# Binder variants against geranylgeranylglyceryl phosphate synthase

The target is geranylgeranylglyceryl phosphate synthase from Flavobacteriaceae.

Target sequence: MSILEQLLAARQSGARLLAVLLDPEKQGVAELNDFFRRIESLPVTHFLVGGSTGSGPATDTLVRALKARTHLPVVLFPGSSDQLSDAADGLLFLSLLSGRNPEYLIGQQVQAAAVLRQAPYEVLATAYLLLDGGNESAVQRVSETLPLSQENSELIVDTAFAAQLLGFKLLYLEAGSGAAVPVRESVIEQVFNTVDLPLVVGGGIRSKSALEAAYRAGATMVVVGTAFEKEFSEF

Starting binder: SMAALLRSVERTLRENGGDRRKRDLASAKLYFAADYFLRSGDDSDELADAMRQIQRLSRLARGLAAAGDDPDERARVLRRFQ

Backbone model:
């Protein structure tokens, strides 16, 4: 079963997918046994692998070490140039729809296309909607890719539906890494009621109650970072 | 570091921009770097400067791709690039 088929089946059945995002520059292979022990009480279904810097083989090393220790899918969520691994099960291929800047809708994507045409893993066309999580980014100003306001749910819903019409395979609703405010339940619910795509939700989810709220609102998959593993043990 | 990565991409594009495989790999690096920064909530002048370099190098990569196998056009692209 492909990763996309898993996401579609989970959306249809109401099954709840949980992805842990690992940074290969921060997660060492020697510490993986301790990591798996710390998360064993969590219903993890997927691993995302991606980080801030990506020179050298750290991503490939981590992906292969994960594949040796788990049957769960390992999906690339690369944040730097060298963070590809042929051992991965898939890659999220993002277009930033929230900003309306054609450079990050298609321009940069063309630059990656020839490399990804040769990829031995599933490449998932992902509509990425950055929503205002309370932080402002200098990168957003320089790139002219301001997030969508969560107060404007009509625009978010219309953007999500346009993504479905354009042929994207899943939606990623992102409040931002380290966001003060996660994606609102009302936003998730309105998108869920409008589109048929699997919904991946990330950013700012730091408690079991926030996780449960996202699923109740219609999230197919919730993405959490390794800091969540410490907080989750308290709940 | 990102600065080292972007210097390496620029070197590849300037010195090996006629090699399709090397150009494609360098160009893909720009996509993934941009993708990461657009997802980041971090606010720093260093990250903003890195994003400006990604934009600049993307213009170079596109010019070289449009020039294809024409060495005179590649040289023209490189002379115009700042």
């Amino acid at each position: 079963m492909s990763i996309l088929e898993q996401l579609l089946a989970a959306r249809q059945s109401g099954a709840r997918l949980l992805a842990v995002l690992l940074d290969p520059e921060k997660q060492g292979v020697a510490e993986l046994n301790d990591f798996f022990r710390r998360i064993e009480s969590l219903p993890v279904t997927h691993f995302l692998v991606g980080g801030s810097t990506g020179s050298g083989p750290a991503t490939d090393t981590l992906v292969r070490a994960l594949k040796a220790r788990t049957h769960l899918p390992v999906v690339l969520f690369p944040g730097s140039s060298d963070q590809l691994s042929d051992a991965a099960d898939g890659l999220l291929f993002l277009s930033l729809l929230s900003g309306r800047n054609p450079e990050y809708l298609i321009g940069q994507q063309v630059q990656a296309a020839a490399v990804l045409r040769q990829a031995p893993y599933e490449v998932l066309a992902t509509a990425y909607l950055l929503l205002d999580g309370g932080n402002e980014s200098a990168v957003q100003r320089v790139s002219e890719t301001l997030p969508l306001s969560q107060e404007n749910s009509e625009l978010i819903v219309d953007t999500a539906f346009a993504a479905q019409l354009l042929g994207f395979k899943l939606l990623y609703l992102e409040a931002g890494s380290g966001a003060a405010v996660p994606v609102r339940e009302s936003v998730i619910e309105q998108v869920f009621n409008t589109v048929d795509l699997p919904l991946v939700v990330g950013g700012g989810i730091r408690s079991k109650s926030a996780l449960e709220a996202a699923y109740r609102a219609g999230a197919t998959m919730v993405v959490v970072g390794t800091a969540f593993e410490k907080e989750f043990s308290e709940f | 570091s990102m600065a080292a990565l972007l210097r390496s991409v620029e070197r590849t594009l300037r010195e090996n921009g006629g090699d399709r495989r090397k150009r494609d790999l360098a160009s893909a690096k720009l996509y993934f770097a941009a993708d990461y920064f657009l997802r980041s909530g971090d606010d720093s002048d260093e990250l903003a400067d890195a994003m400006r370099q990604i934009q600049r190098l993307s213009r170079l990569a596109r010019g070289l791709a449009a020039a294809g196998d024409d060495p005179d056009e590649r040289a023209r692209v490189l002379r115009r690039f700042q």

Every structure and binding effect here is a computed prediction rather than an experimental measurement.

## F37L

Problem: Phe37, on the binder's second helix, only grazes target Val139. What is the verdict on F37L?

Solution: Favourable, with a large gain in predicted binding. Leu37 also just brushes Val139, while binder Ala34 gains contact with target Gln108. These small changes do not explain so large an effect. This variant becomes the incumbent, the design on which further mutations are made.

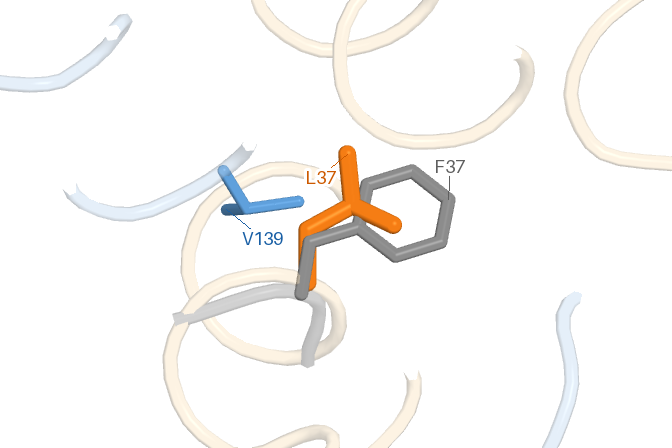
F37L beside target Val139, with the old side chain gray, the new one orange and the target blue. Dashes in these pictures mark polar contacts in a single prediction; the description keeps to bonds found in a majority of the models.

## L47A

Problem: Leu47, on the binder's third helix, also skims target Val139. Is L47A likely to make the binder stickier?

Solution: No, predicted binding is essentially unchanged, and the incumbent stays. Ala47 keeps the same marginal contact, suggesting that leucine's bulk adds little here.

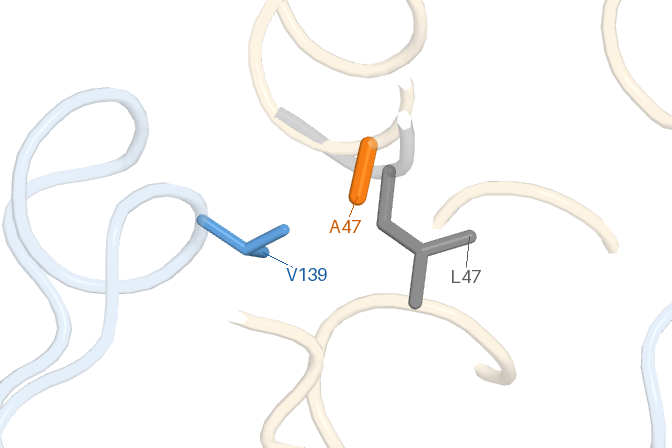
L47A beside target Val139.

## F32L

Problem: Binder Phe32, on helix 2, rests against target Pro78, Ser80, Ser81, Leu84, Leu91 and Leu116. What is the net effect of F32L?

Solution: A net loss in predicted binding, so Phe32 stays. Leu32 no longer reaches Leu91 or Leu116, although binder Leu5 picks up target Ser81. The larger ring probably fills this hydrophobic pocket more completely.

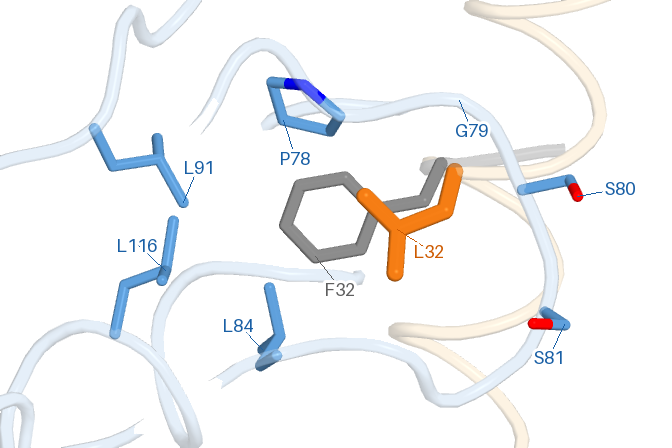
F32L among target Pro78, Leu84, Leu91 and Leu116.

## M51Y

Problem: Binder Met51, on helix 3, lies against target Tyr104, Val142 and Ser143. If the binder carried M51Y, would binding strengthen?

Solution: No, it is predicted to weaken, and Met51 remains. Tyr51 adds target Val139, but nearby contacts rearrange. Binder Leu38 and Asp43 gain interactions, while Ala48 and Arg52 lose theirs with target Ala138 and Val142, and binder Gln55 loses its hydrogen bond to Tyr104. A rigid ring may displace neighbours that flexible methionine accommodates.

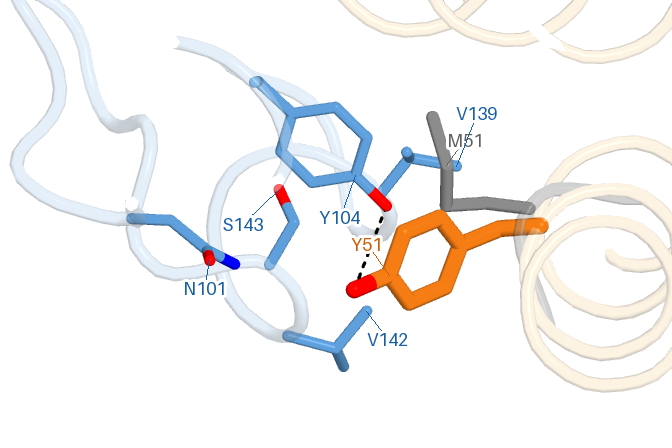
M51Y near target Tyr104, Val139, Val142 and Ser143.

## S27L

Problem: Binder Ser27, on helix 2, touches target Gln111 and shares a backbone hydrogen bond with it. What is the verdict on S27L?

Solution: Unfavourable, with weaker modelled binding, so Ser27 is retained. Leu27 still touches Gln111, but the hydrogen bond disappears, as does one between binder Tyr31 and target Gln108. A small residue probably lets the helix approach closely enough for both.

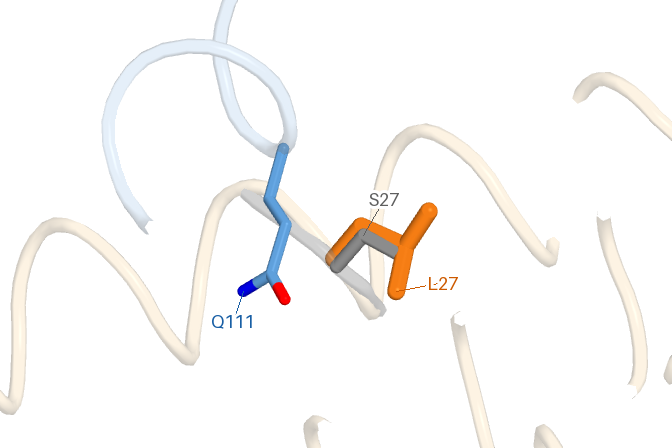
S27L beside target Gln111.

## R62A

Problem: Binder Arg62, on helix 3, forms a salt bridge with target Glu103 and a hydrogen bond with Gln111. Is R62A likely to be stickier?

Solution: No, it is predicted to be less sticky, and the incumbent stands. Ala62 makes neither interaction, and a backbone hydrogen bond to Gln111 shifts from binder Ser27 to Ser58. Losing arginine's reach and charge is the likely cost.

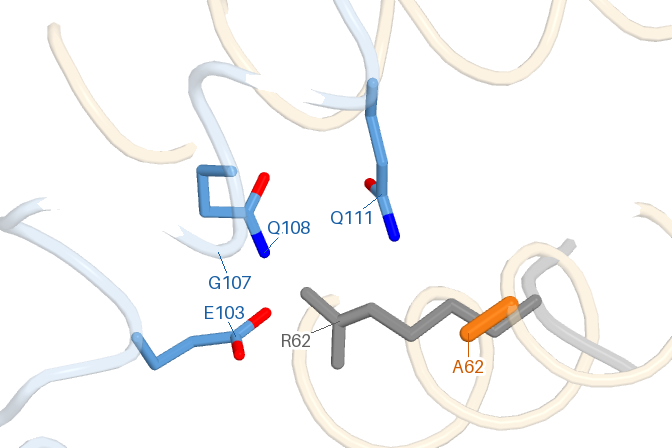
R62A near target Glu103 and Gln111.

## L47M

Problem: Binder Leu47 makes only glancing contact with target Val139. What is the net effect of giving the incumbent L47M?

Solution: No appreciable effect is predicted, so Leu47 stays. Met47 hardly engages Val139 either. With alanine and methionine both tolerated, this position appears peripheral.

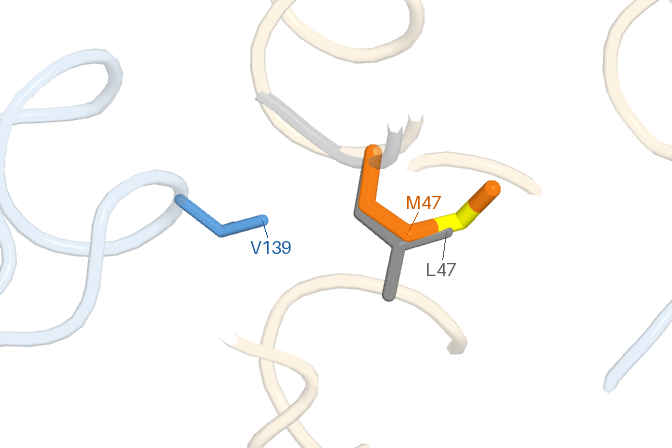
L47M beside target Val139.

## G41L

Problem: Binder Gly41, in the loop between helices 2 and 3, has no consistent target contact. Would G41L strengthen binding?

Solution: No, computed binding stays about the same, and Gly41 is kept. Leu41 meets target Gly176 and Ala179, and binder Asp43 gains a salt bridge with target Arg141. These additions may be too exposed to contribute much.

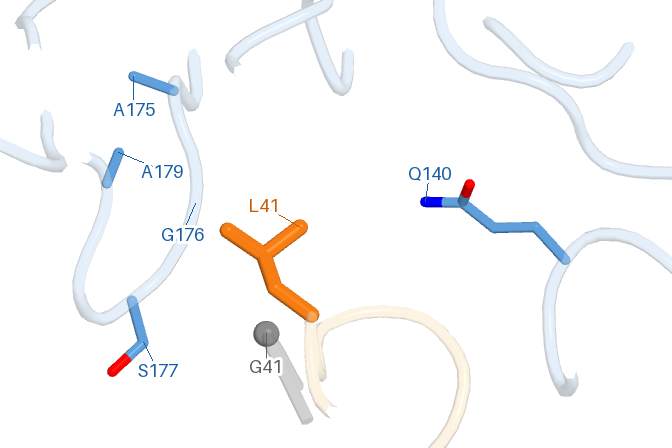
G41L near target Gly176, Ser177 and Ala179.

## R62Q

Problem: Binder Arg62 links target Glu103 and Gln111. What is the verdict on R62Q, which is polar but uncharged?

Solution: Unfavourable: predicted binding weakens, so Arg62 remains. Gln62 hydrogen-bonds to both partners but cannot form the salt bridge, and binder Ala34 loses target Gln108. Together with the alanine variant, this suggests that the positive charge itself matters.

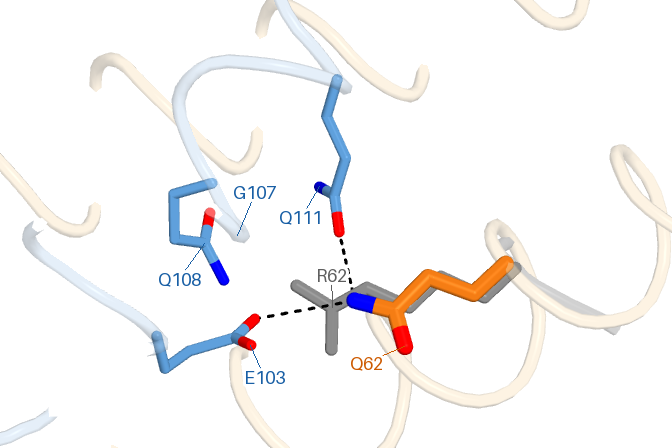
R62Q near target Glu103, Gln108 and Gln111.

## D35F

Problem: Binder Asp35, on helix 2, sits against target Leu94. Is D35F likely to make the binder stickier?

Solution: Yes, it is predicted to be far stickier, and this variant, which retains F37L, becomes the incumbent. Phe35 contacts target Pro78, Leu94, Leu96 and Tyr104. Burying a carboxylate among nonpolar groups is costly, so an aromatic ring plausibly suits this patch much better.

Elsewhere, binder Ser1 gains a backbone hydrogen bond with target Thr53, and binder Leu5 and Lys29 meet target Ser81. Binder Tyr36 gives up some packing, and Arg39 loses its hydrogen bond to target Pro78.

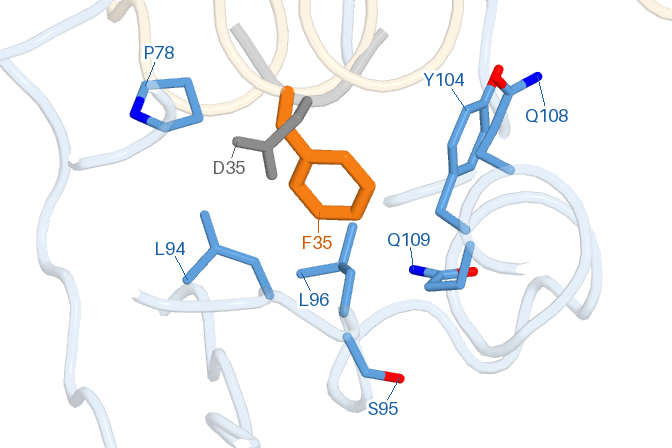
D35F among target Pro78, Leu94, Leu96 and Tyr104.

## L5I

Problem: Binder Leu5, on helix 1, touches target Ser81. What net change follows from L5I?

Solution: Essentially none in predicted binding, so Leu5 stays. Ile5 contacts target Thr53 and Gly54 instead, apparently trading one modest loop contact for another.

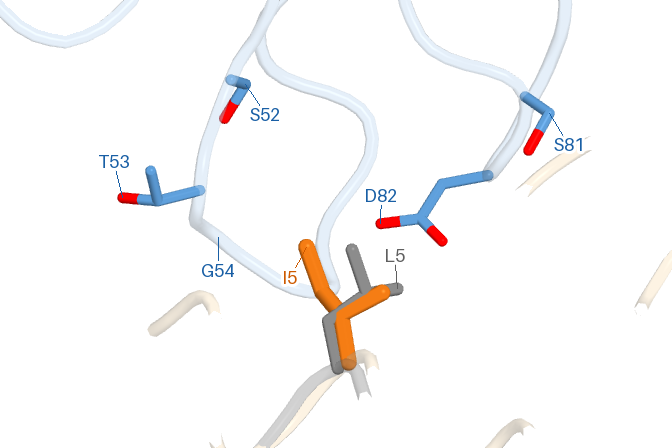
L5I near target Thr53, Gly54 and Ser81.

## K29R

Problem: Binder Lys29, on helix 2, lies against target Ser81 and Asp82. If the binder carried K29R, would it hold more tightly?

Solution: No, modelled binding is about the same, and Lys29 remains. Arg29 keeps both contacts and adds hydrogen bonds to those residues' backbones. These may merely replace bonds to water.

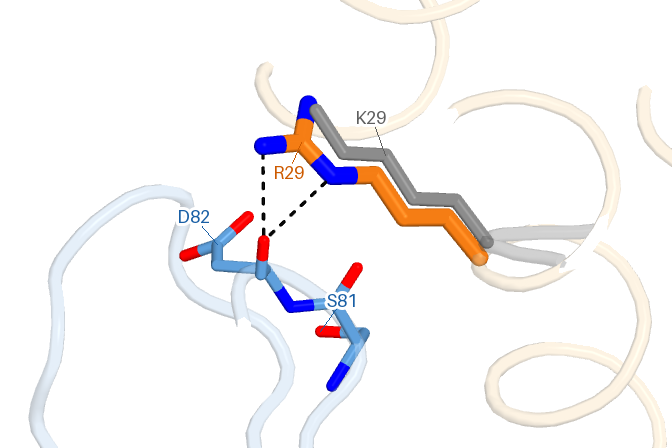
K29R beside target Ser81 and Asp82.

## F35L

Problem: Binder Phe35 nestles among target Pro78, Leu94, Leu96 and Tyr104. What is the verdict on F35L?

Solution: Unfavourable, with weaker predicted binding, so Phe35 is kept. Leu35 retains Pro78 and Leu94 but misses Leu96 and Tyr104, and the bond from binder Ser1 to target Thr53 is lost. The patch seems to reward the ring's size as well as its hydrophobicity.

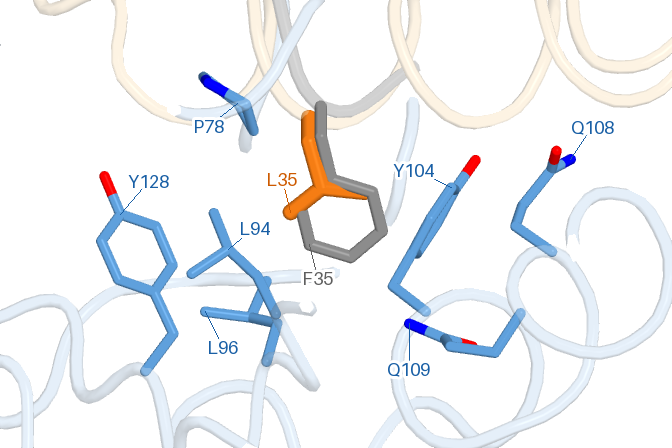
F35L among target Pro78, Leu94, Leu96 and Tyr104.

## Q55Y

Problem: Binder Gln55, on helix 3, hydrogen-bonds to target Tyr104 and the backbone of Val142. Is Q55Y likely to be stickier?

Solution: No, binding is expected to stay much the same, and Gln55 remains. Tyr55 loses both bonds but leans on target Glu103, while binder Ala48 gains Val142. The new packing may offset the loss.

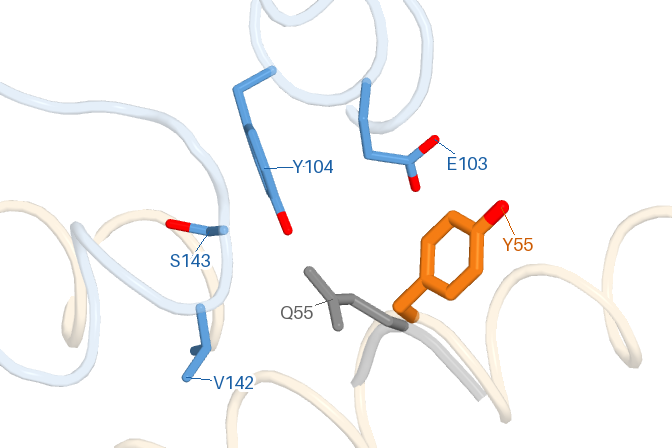
Q55Y near target Glu103, Tyr104 and Val142.

## G41N

Problem: In the incumbent, Gly41 lightly brushes target Glu136 and Ser177. What is the net effect of G41N?

Solution: No clear effect is predicted, and the incumbent stands. Asn41 touches target Asn135 and Gly176 and hydrogen-bonds to the Ser177 backbone, while binder Asp43 loses target Ser137. As with leucine, extra contacts from this position seem to count for little.

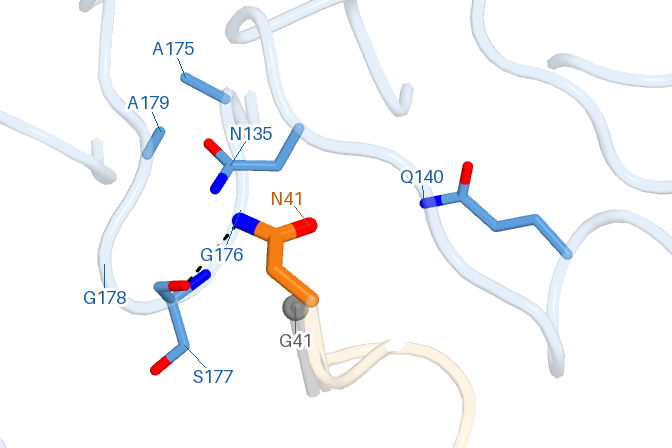
G41N near target Asn135, Gly176 and Ser177.

## The design with F37L and D35F

The best design overall carries F37L and D35F. It is predicted to bind far better than the start, and its interface is modelled with confidence.

Final binder: SMAALLRSVERTLRENGGDRRKRDLASAKLYFAAFYLLRSGDDSDELADAMRQIQRLSRLARGLAAAGDDPDERARVLRRFQ

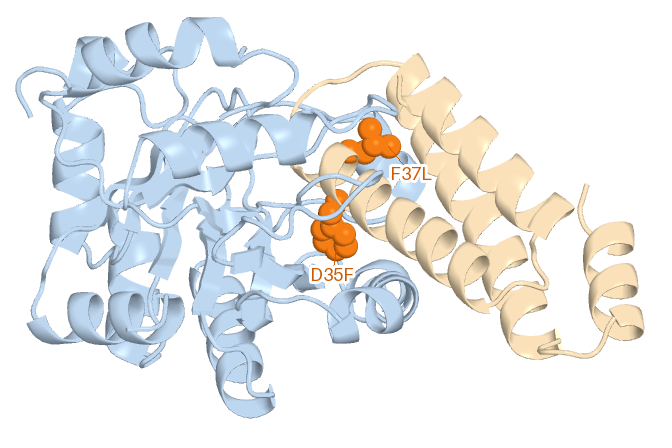
The whole final complex, with the target pale blue, the binder pale orange and the F37L and D35F side chains as orange spheres.

What does this target want from a binder? The predictions favour phenylalanine at two places on helix 2: position 32, facing target Leu84 and Leu91, and position 35, facing target Leu94, Leu96 and Tyr104. At binder position 37 they prefer leucine to phenylalanine, for reasons the contacts leave unclear. Binder Tyr31 and Leu38 also sit in this core, though no variant tests them.

Around the core, the predictions favour a binder with small Ser27 beside target Gln111, flexible Met51 against target Tyr104 and Val142, and positively charged Arg62 opposite target Glu103. They argue against leucine at binder positions 27, 32 or 35, aspartate at 35, tyrosine at 51 and loss of the charge at 62. Positions 5, 29, 41, 47 and 55 tolerate the mutations tried, but new contacts there bring no predicted gain.